The target is a type II toxin-antitoxin system PemK/MazF family toxin from a Campylobacteraceae bacterium.

Target sequence: MKRIEQGDIYLVNFGRKYNSEIGKIRPAVIVQHDMLNRTLPHVRYKGVLVVPLTTDDVITEYKITVSKRENLHKDSFIIANWICTIDYTHILFEKGRLTKLRAQEIEELKKRICALM

Starting nanobody, numbered sequentially along the chain: QVQLQESGGGLVQAGGSLRLSCTVSGRFDLIIGVGWFRQAAGKGREFVAAMNVIDGNTYHTDSVKGRFTISKDSAKNTMYLQMNSLKPEDTAVYYCAHLDWSDHYDRPSDYDNWGQGTQVTVSS

This is the structural model for those sequences.
Amino acid sequence: MKRIEQGDIYLVNFGRKYNSEIGKIRPAVIVQHDMLNRTLPHVRYKGVLVVPLTTDDVITEYKITVSKRENLHKDSFIIANWICTIDYTHILFEKGRLTKLRAQEIEELKKRICALM
Amino acid sequence: QVQLQESGGGLVQAGGSLRLSCTVSGRFDLIIGVGWFRQAAGKGREFVAAMNVIDGNTYHTDSVKGRFTISKDSAKNTMYLQMNSLKPEDTAVYYCAHLDWSDHYDRPSDYDNWGQGTQVTVSS
């Protein structure tokens, strides 16, 4: 089972039934705490909390810009209110990790997510 | 890096058919999508069709829907554009391109690398 960490960005298959809102395959950042990530081998239902990325420059106070870097070849945006749960098997590990958020980026994202509630 | 090479262009009469090929080499493991665009003389690049190579879903511009079919041969790392019922308006240089991800399969600026193009000429 491939190890994932908070802040990792992978390509994720979000499935056809969500096509109209987010699209089917796109990068997503793993936002759940690493304690949850370490328990994945030991649980039956392997849900992973993620936030998808977009290349659309959406005007919103919940936007975080992620400049292109490593294997993320396009400037991208994280829109905090697009947070969702995906099955671990929908992560496209064969495509490799695209990049990883810096600690301060993760903290800003958590702040934006919390502000939604 | 990813390299693309188109082939299969040529001269054809209206109503005829051509099949274009796009052979992809290099870091094929980074590709999520392949698209076909065309550029008529004096015009910008126009979206024709695209495929998400992971799930096989395809997208076509309205003017070619029902006439053009995009497909793949994964064993050969090759994408095809089957063009049927060709019209003089389809005359253009056809380009294939790839992307590692985008919300917009029809936006040329989202595509990472481009082939050199193949000419398609449809006579009346």
């Amino acid at each position: 089972m491939k190890r994932i960490e908070q802040g990792d960005i992978y390509l994720v298959n979000f499935g056809r039934k969500y096509n109209s809102e987010i699209g089917k395959i796109r990068p997503a950042v793993i936002v759940q705490h690493d304690m949850l990530n370490r328990t994945l081998p030991h649980v039956r239902y392997k849900g992973v909390l993620v936030v998808p990325l977009t290349t659309d420059d959406v005007i919103t106070e919940y936007k975080i810009t992620v400049s292109k870097r490593e294997n993320l070849h396009k400037d991208s945006f994280i829109i905090a209110n697009w947070i969702c749960t995906i099955d671990y098997t929908h992560i496209l590990f064969e495509k490799g990790r695209l990049t990883k958020l810096r600690a301060q980026e993760i903290e800003e994202l958590k702040k934006r997510i919390c502000a939604l509630m | 890096q990813v390299q693309l090479q188109e082939s299969g262009g040529g001269l054809v009469q209206a109503g005829g058919s051509l099949r274009l090929s796009c052979t992809v080499s290099g870091r094929f493991d980074l590709i999520i999508g392949v698209g076909w665009f065309r550029q008529a003389a004096g015009k910008g690049r126009e979206f024709v069709a695209a495929m998400n190579v992971i799930d096989g879903n395809t997208y076509h511009t309205d003017s070619v829907k029902g006439r053009f079919t995009i497909s793949k041969d994964s064993a050969k790392n090759t994408m095809y554009l089957q063009m049927n019922s060709l019209k003089p308006e389809d005359t253009a240089v056809y380009y294939c391109a790839h992307l590692d991800w985008s919300d917009h399969y029809d936006r040329p600026s989202d595509y990472d690398n481009w082939g050199q193009g193949t000419q398609v000429t449809v006579s009346s």

All structures and effects on binding described here are computed predictions, not measurements.

## Design 1: Asn57 and Asp100

The binder's Asn57, in CDR2, changes to Asp, and Asp100, in CDR3, to Asn. Asn57 only grazes target Lys24, while Asp100 forms a salt bridge with target Lys74. The design ranks better than the start and becomes the current lead. Asp57 makes no lasting contact, and Asn100 lies against target His73. A neutral amide may suit that spot, but the mutations' effects cannot be separated.

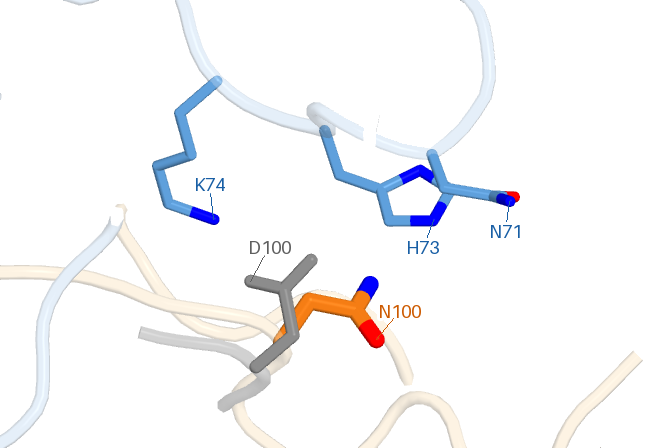
Asp100 to Asn near target Asn71, His73 and Lys74, with the old side chain gray, the new one orange and target residues blue. These views use one predicted model apiece and draw its polar contacts as dashes; a bond that most other predictions lack is treated as absent in the text.

## Design 2: Leu30

Leu30, a CDR1 residue resting on target Asn71, becomes Met. The ranking is essentially unchanged, so the current lead stays. Met only brushes target Asn71 and His73, suggesting that the position tolerates another nonpolar side chain.

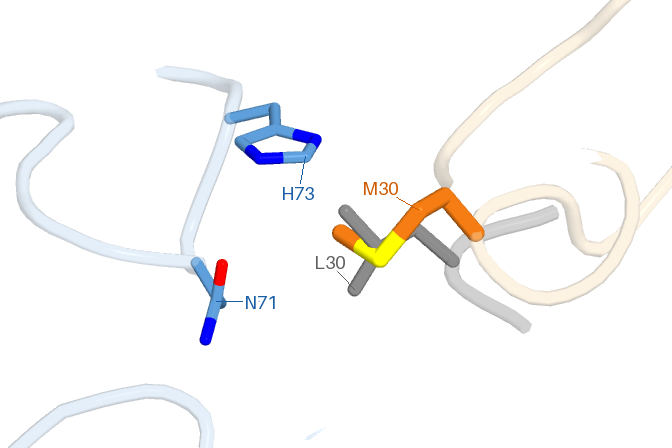
Leu30 to Met beside target Asn71 and His73.

## Design 3: Asp29

Asp29 to Gln alters a CDR1 residue in faint contact with target Lys95. This ranks level with the current lead and is not kept. Gln29 hydrogen-bonds to Lys95 through its backbone, an interaction that needs no particular side chain.

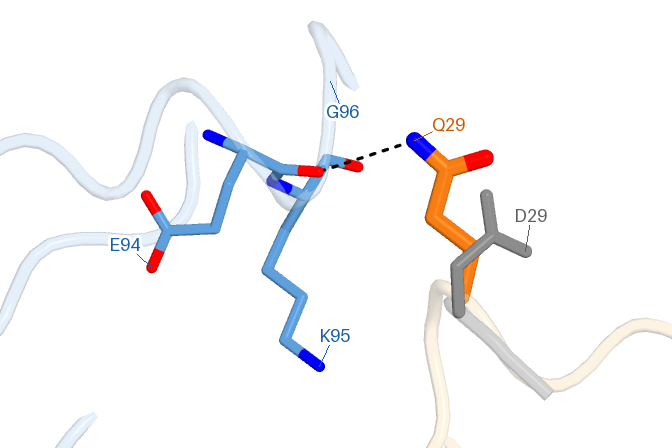
Asp29 to Gln near target Glu94, Lys95 and Gly96.

## Design 4: Arg27 and Ser102

Arg27 to Lys in CDR1 accompanies Ser102 to Asp in CDR3. Arg27 has no stable partner, and Ser102 skims target Thr55. The pair ranks worse and is dropped. No reliable binding pose emerges, so contacts cannot explain the decline.

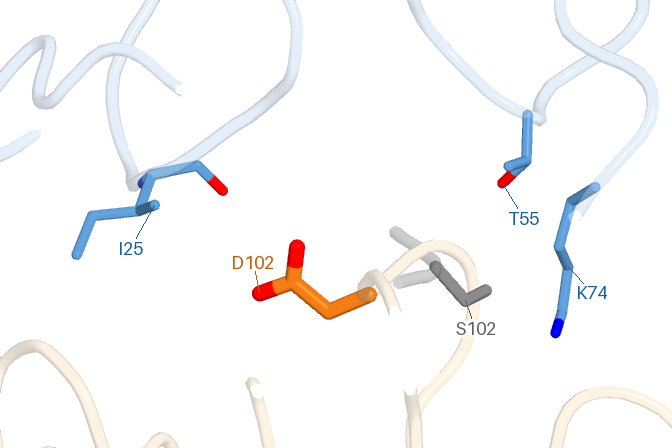
Ser102 to Asp, overlaid on the current lead's pose, with target Ile25, Thr55 and Lys74.

## Design 5: Asp29, Asn52, Ser102 and His104

The mutations are Asp29 to Gln, Asn52 to Ser in CDR2, Ser102 to Gly and His104 to Val in CDR3. The first three positions lightly touch target Lys95, Ile25 and Thr55, respectively, while His104 lies against target Asp56 and hydrogen-bonds to it.

The combination ranks far worse and is discarded. Its placement on the target is uncertain. Valine cannot supply histidine's hydrogen bond, and glycine may loosen the loop, but neither is tested alone.

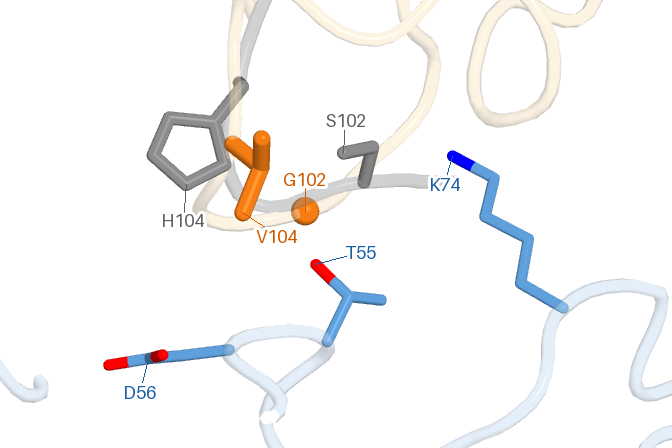
His104 to Val and Ser102 to Gly near target Thr55, Asp56 and Lys74.

## Design 6: Asn100 and Asp103

Asn100 to Asp is paired with Asp103 to Ser. Asn100 rests on target His73. Asp103, in CDR3, forms a salt bridge with target Arg26 and hydrogen-bonds to target Thr54 and Thr55, although it sits near the like charge of target Asp56.

The result ranks worse, leaving the current lead in place. Asp100 hydrogen-bonds to His73. Ser103 keeps the Thr54 bond and touches target Ile22, but loses Arg26 and Thr55, a plausible contributor to the decline.

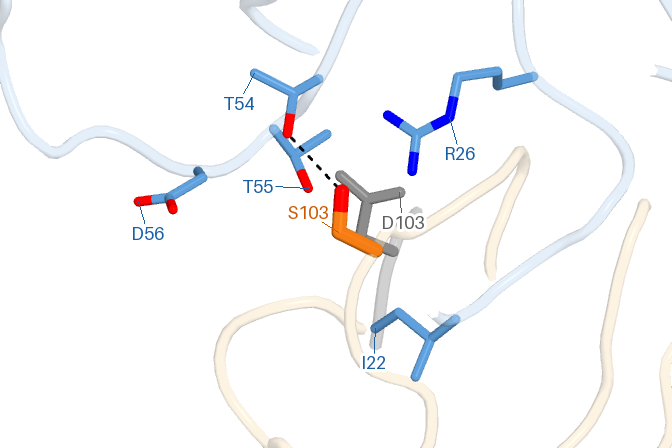
Asp103 to Ser among target Ile22, Arg26, Thr54, Thr55 and Asp56.

## Design 7: Leu99 and Trp101

Within CDR3, Leu99 becomes Lys and Trp101 becomes Asp. Leu99 has no regular target contact, whereas Trp101 nestles among target Arg26, Pro27, Leu53, Thr54, Thr55 and Ser76. Ranking far worse, the design is abandoned. No dependable pose is found. A small, charged side chain probably cannot fill the ring's place, though Lys99 may also contribute.

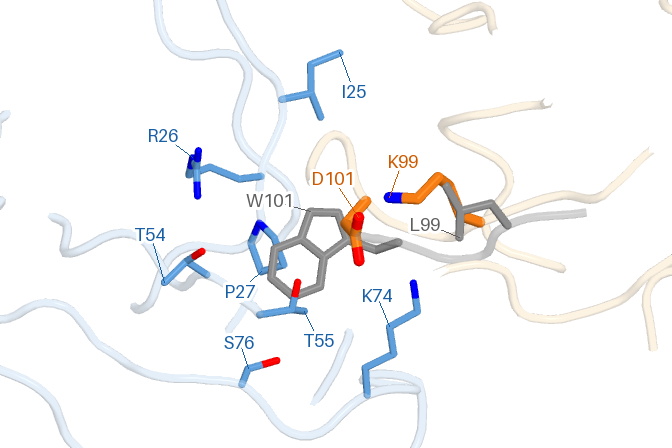
Trp101 to Asp and Leu99 to Lys, with target Arg26, Pro27, Thr54, Thr55 and Ser76.

## Design 8: Asn100

Asn100, lying against target His73, changes to Leu. The mutation ranks worse and is not retained. Leucine still leans on His73, so lost contact is not the explanation. A polar amide may simply suit this polar target loop better.

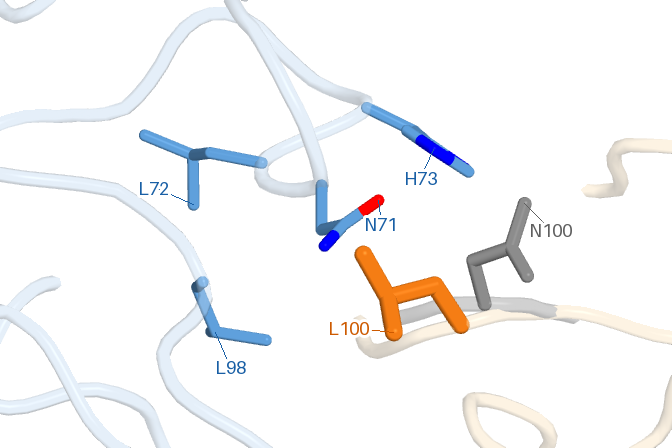
Asn100 to Leu near target Asn71, Leu72, His73 and Leu98.

## Design 9: Asp103

Asp103 to Asn keeps the shape but removes the charge of the residue that engages target Arg26, Thr54 and Thr55. It ranks worse, and the current lead stands. Asn103 hydrogen-bonds to target Thr54 and Asp56 but, like serine, loses Arg26 and Thr55. Those interactions apparently outweigh any repulsion from Asp56.

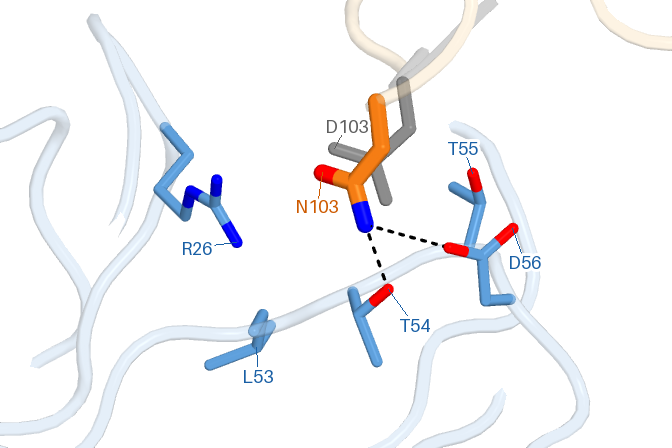
Asp103 to Asn with target Arg26, Thr54, Thr55 and Asp56.

## Design 10: Trp101

Trp101 to Leu puts a smaller hydrophobic residue in the site lined by target Arg26, Pro27, Leu53, Thr54, Thr55 and Ser76. This design ranks far worse and is set aside. The binder has no well-defined pose. With both Leu and Asp faring badly, the site seems to need a broad ring rather than hydrophobicity alone.

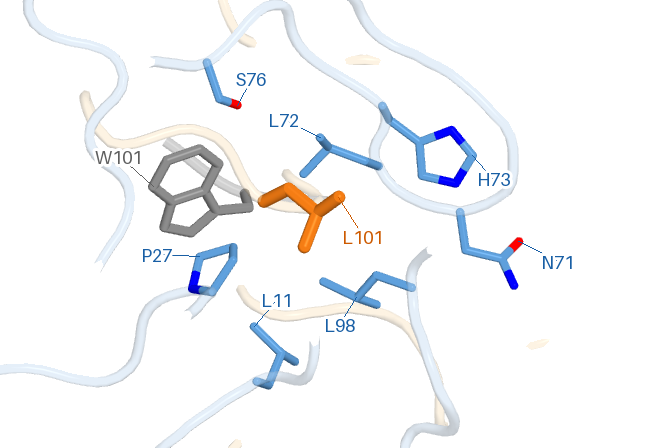
Trp101 to Leu, overlaid on the current lead's pose, near target Leu11, Pro27, Leu72 and Ser76.

## Design 11: Asp112

Asp112, a CDR3 residue salt-bridged to target Lys74, becomes Tyr. The ranking is worse, so Asp stays. Tyr112 rests on target His73, and the binder's Asp110 now pairs with Lys74. Even so, an acid at position 112 may better complement this basic patch.

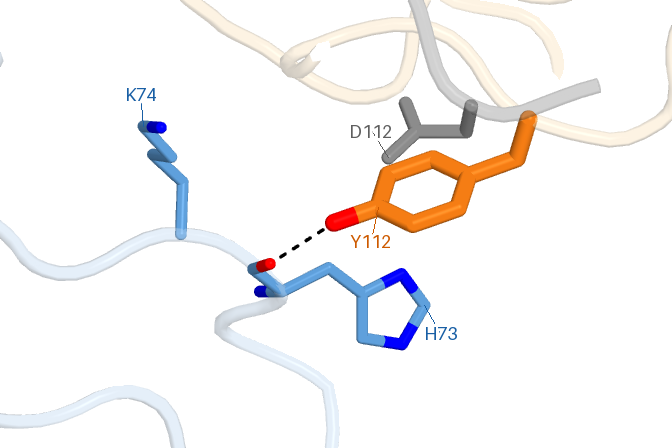
Asp112 to Tyr beside target His73 and Lys74.

## Design 12: Leu30 and Ile32

CDR1 receives Leu30 to Ile and Ile32 to Leu. The old residues touch target Asn71 and Leu11, respectively. Together the mutations rank better, giving a new current lead.

Ile30 reaches target Asn71, Lys95 and Leu98, while Leu32 meets target Ile25. The binder's Asn100 gains hydrogen bonds to the backbone of target Asn71 and His73, and Trp101 gains one to target Ser76, although Asp112 loses its salt bridge. The altered branching may seat both loops more snugly, but neither mutation can claim that alone.

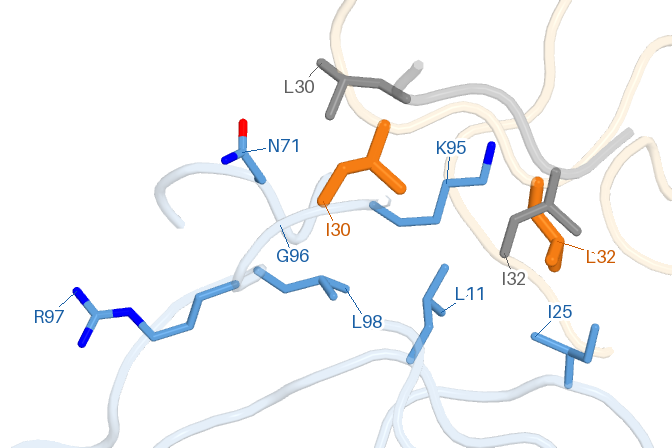
Leu30 to Ile and Ile32 to Leu among target Leu11, Ile25, Asn71, Lys95 and Leu98.

## Design 13: Ile30

Ile30 to Arg places a charge where the binder meets target Asn71, Lys95 and Leu98. It ranks worse than the current lead and goes no further. Arg30 touches target Asn71 and His73, and Asn100 loses its bonds to the target backbone. A long, positive side chain probably fits poorly near Lys95 and Leu98.

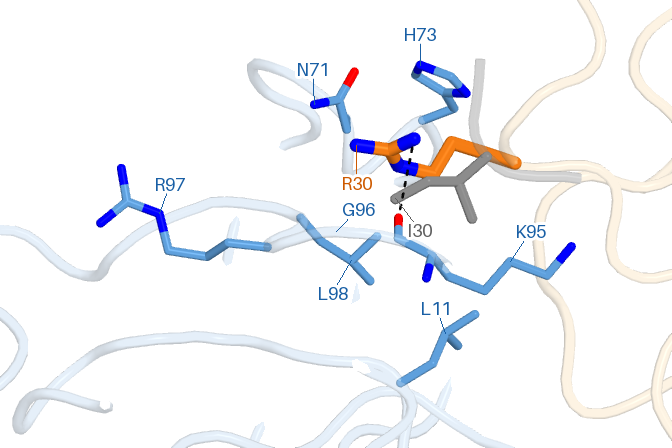
Ile30 to Arg near target Asn71, His73, Lys95 and Leu98.

## Design 14: Asp110

Asp110, in CDR3, lies against target Lys74 in a salt bridge and here becomes Met. The design ranks worse, so the current lead holds. Met110 scarcely reaches the lysine. The binder's Asp112 takes over the bridge, apparently without making up the loss.

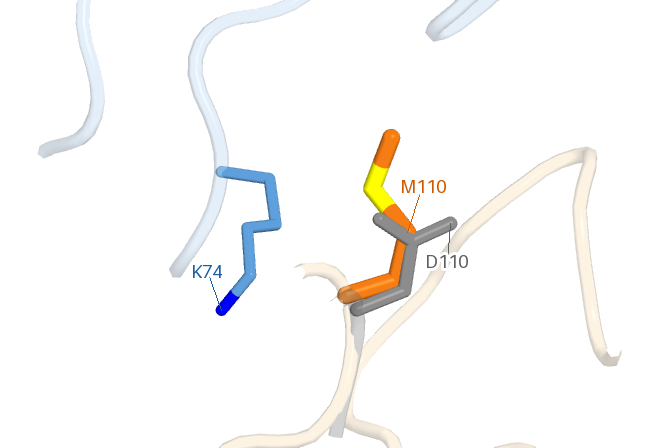
Asp110 to Met beside target Lys74.

## Design 15: Asn52 and Tyr59

In CDR2, Asn52 changes to Glu and Tyr59 to Arg. Asn52 grazes target Ile25, and Tyr59 has no consistent partner. This pairing ranks far worse and is rejected. Glu52 only brushes target Lys24, and Arg59 finds no partner. The binder's Ile30, Ile54 and Asp55 lose contact with target Asn71, Leu92 and Ile25, respectively, so the new charges may disturb neighboring packing.

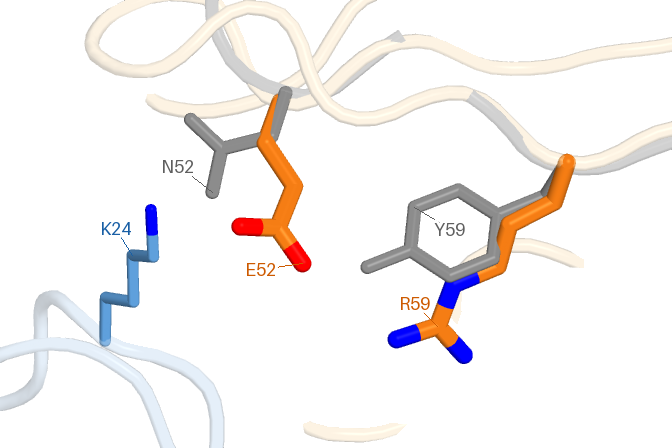
Tyr59 to Arg and Asn52 to Glu near target Lys24, with the old binder overlaid on the new pose.

## Design 16: Phe28

Phe28 to Thr changes a CDR1 residue with no sustained target contact. The design ranks better and takes over as the current lead. Thr28 just grazes target Lys95, while the binder's Arg27 gains a hydrogen bond to target Asn71 and Ile30 loses contact with it. The benefit may come indirectly, from a resettled loop.

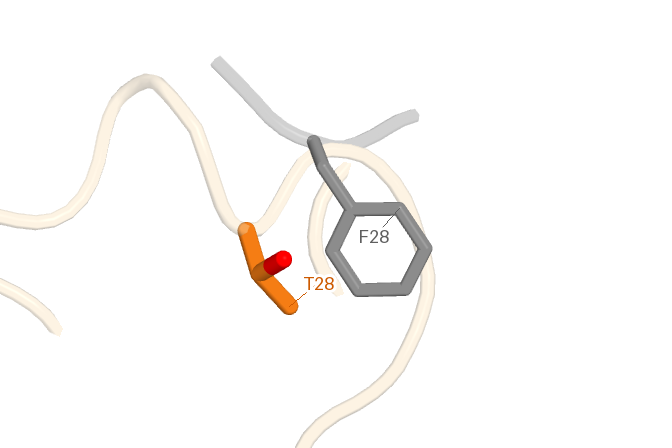
Phe28 to Thr, with no target residue close enough to draw.

## Design 17: Gly33, Val34, Ser109 and Asp112

Gly33 to Ala and Val34 to Ile in CDR1 join Ser109 to Glu and Asp112 to Glu in CDR3. Only Asp112 has a steady target contact, resting on and hydrogen-bonding to His73.

The set ranks better and is carried forward as the current lead. Glu112 preserves those interactions, and the others remain unengaged. The binder's Ile30 regains target Asn71, while Leu32 leaves target Ile25. These small shifts do not clearly explain the gain.

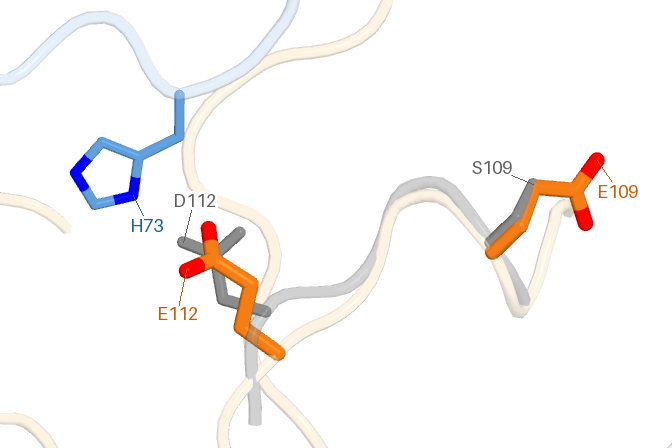
Asp112 to Glu and Ser109 to Glu, with target His73.

## Design 18: Ile54

Ile54, in CDR2, fits against target Ile25, Leu92 and Lys95 and is mutated to Trp. The design ranks far worse and is not adopted. No trustworthy pose results, possibly because the ring is too bulky for this patch.

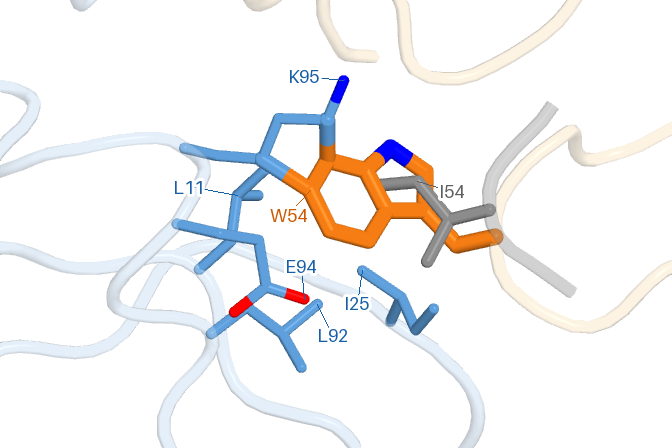
Ile54 to Trp among target Leu11, Ile25, Leu92 and Lys95.

## What the predictions favor

Design 17 is the best overall, ranking far better than the start with a confidently predicted interface. It combines the mutations of designs 1, 12, 16 and 17.

Final sequence: QVQLQESGGGLVQAGGSLRLSCTVSGRTDIILAIGWFRQAAGKGREFVAAMNVIDGDTYHTDSVKGRFTISKDSAKNTMYLQMNSLKPEDTAVYYCAHLNWSDHYDRPEDYENWGQGTQVTVSS

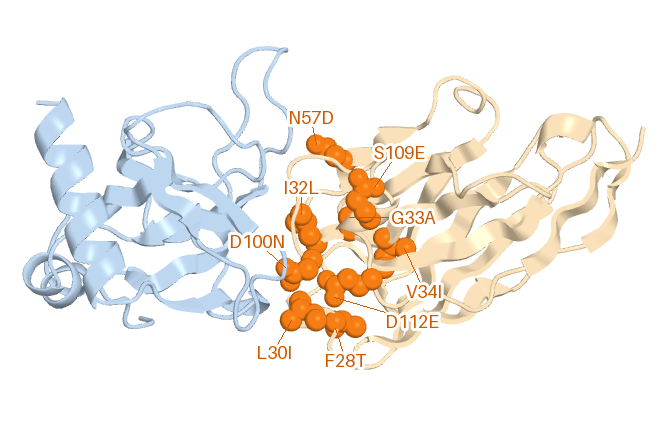
The final complex, with the target pale blue, the binder pale orange and side chains that differ from the start as orange spheres.

The predictions favor a binder centered on CDR3, with the large ring of Trp101 against target Arg26, Pro27, Thr54 and Thr55. Acidic Asp103 and Asp110 pair with target Arg26 and Lys74. Polar Asn100 and an acid at position 112 suit target His73. His104 hydrogen-bonds to target Asp56, though its value is never isolated.

Around this core, the predictions favor moderately sized nonpolar residues at binder positions 30 and 54, with Ile54 against target Ile25, Leu92 and Lys95. Thr is preferred to Phe at position 28. In the final model, CDR1 holds target Lys95 through backbone hydrogen bonds, and the binder's Asp57 pairs with target Lys24.

The changes to avoid in the binder are shrinking Trp101, removing the charge at 103, 110 or 112, placing Leu at 100, Arg at 30 or Trp at 54, and combining Glu52 with Arg59.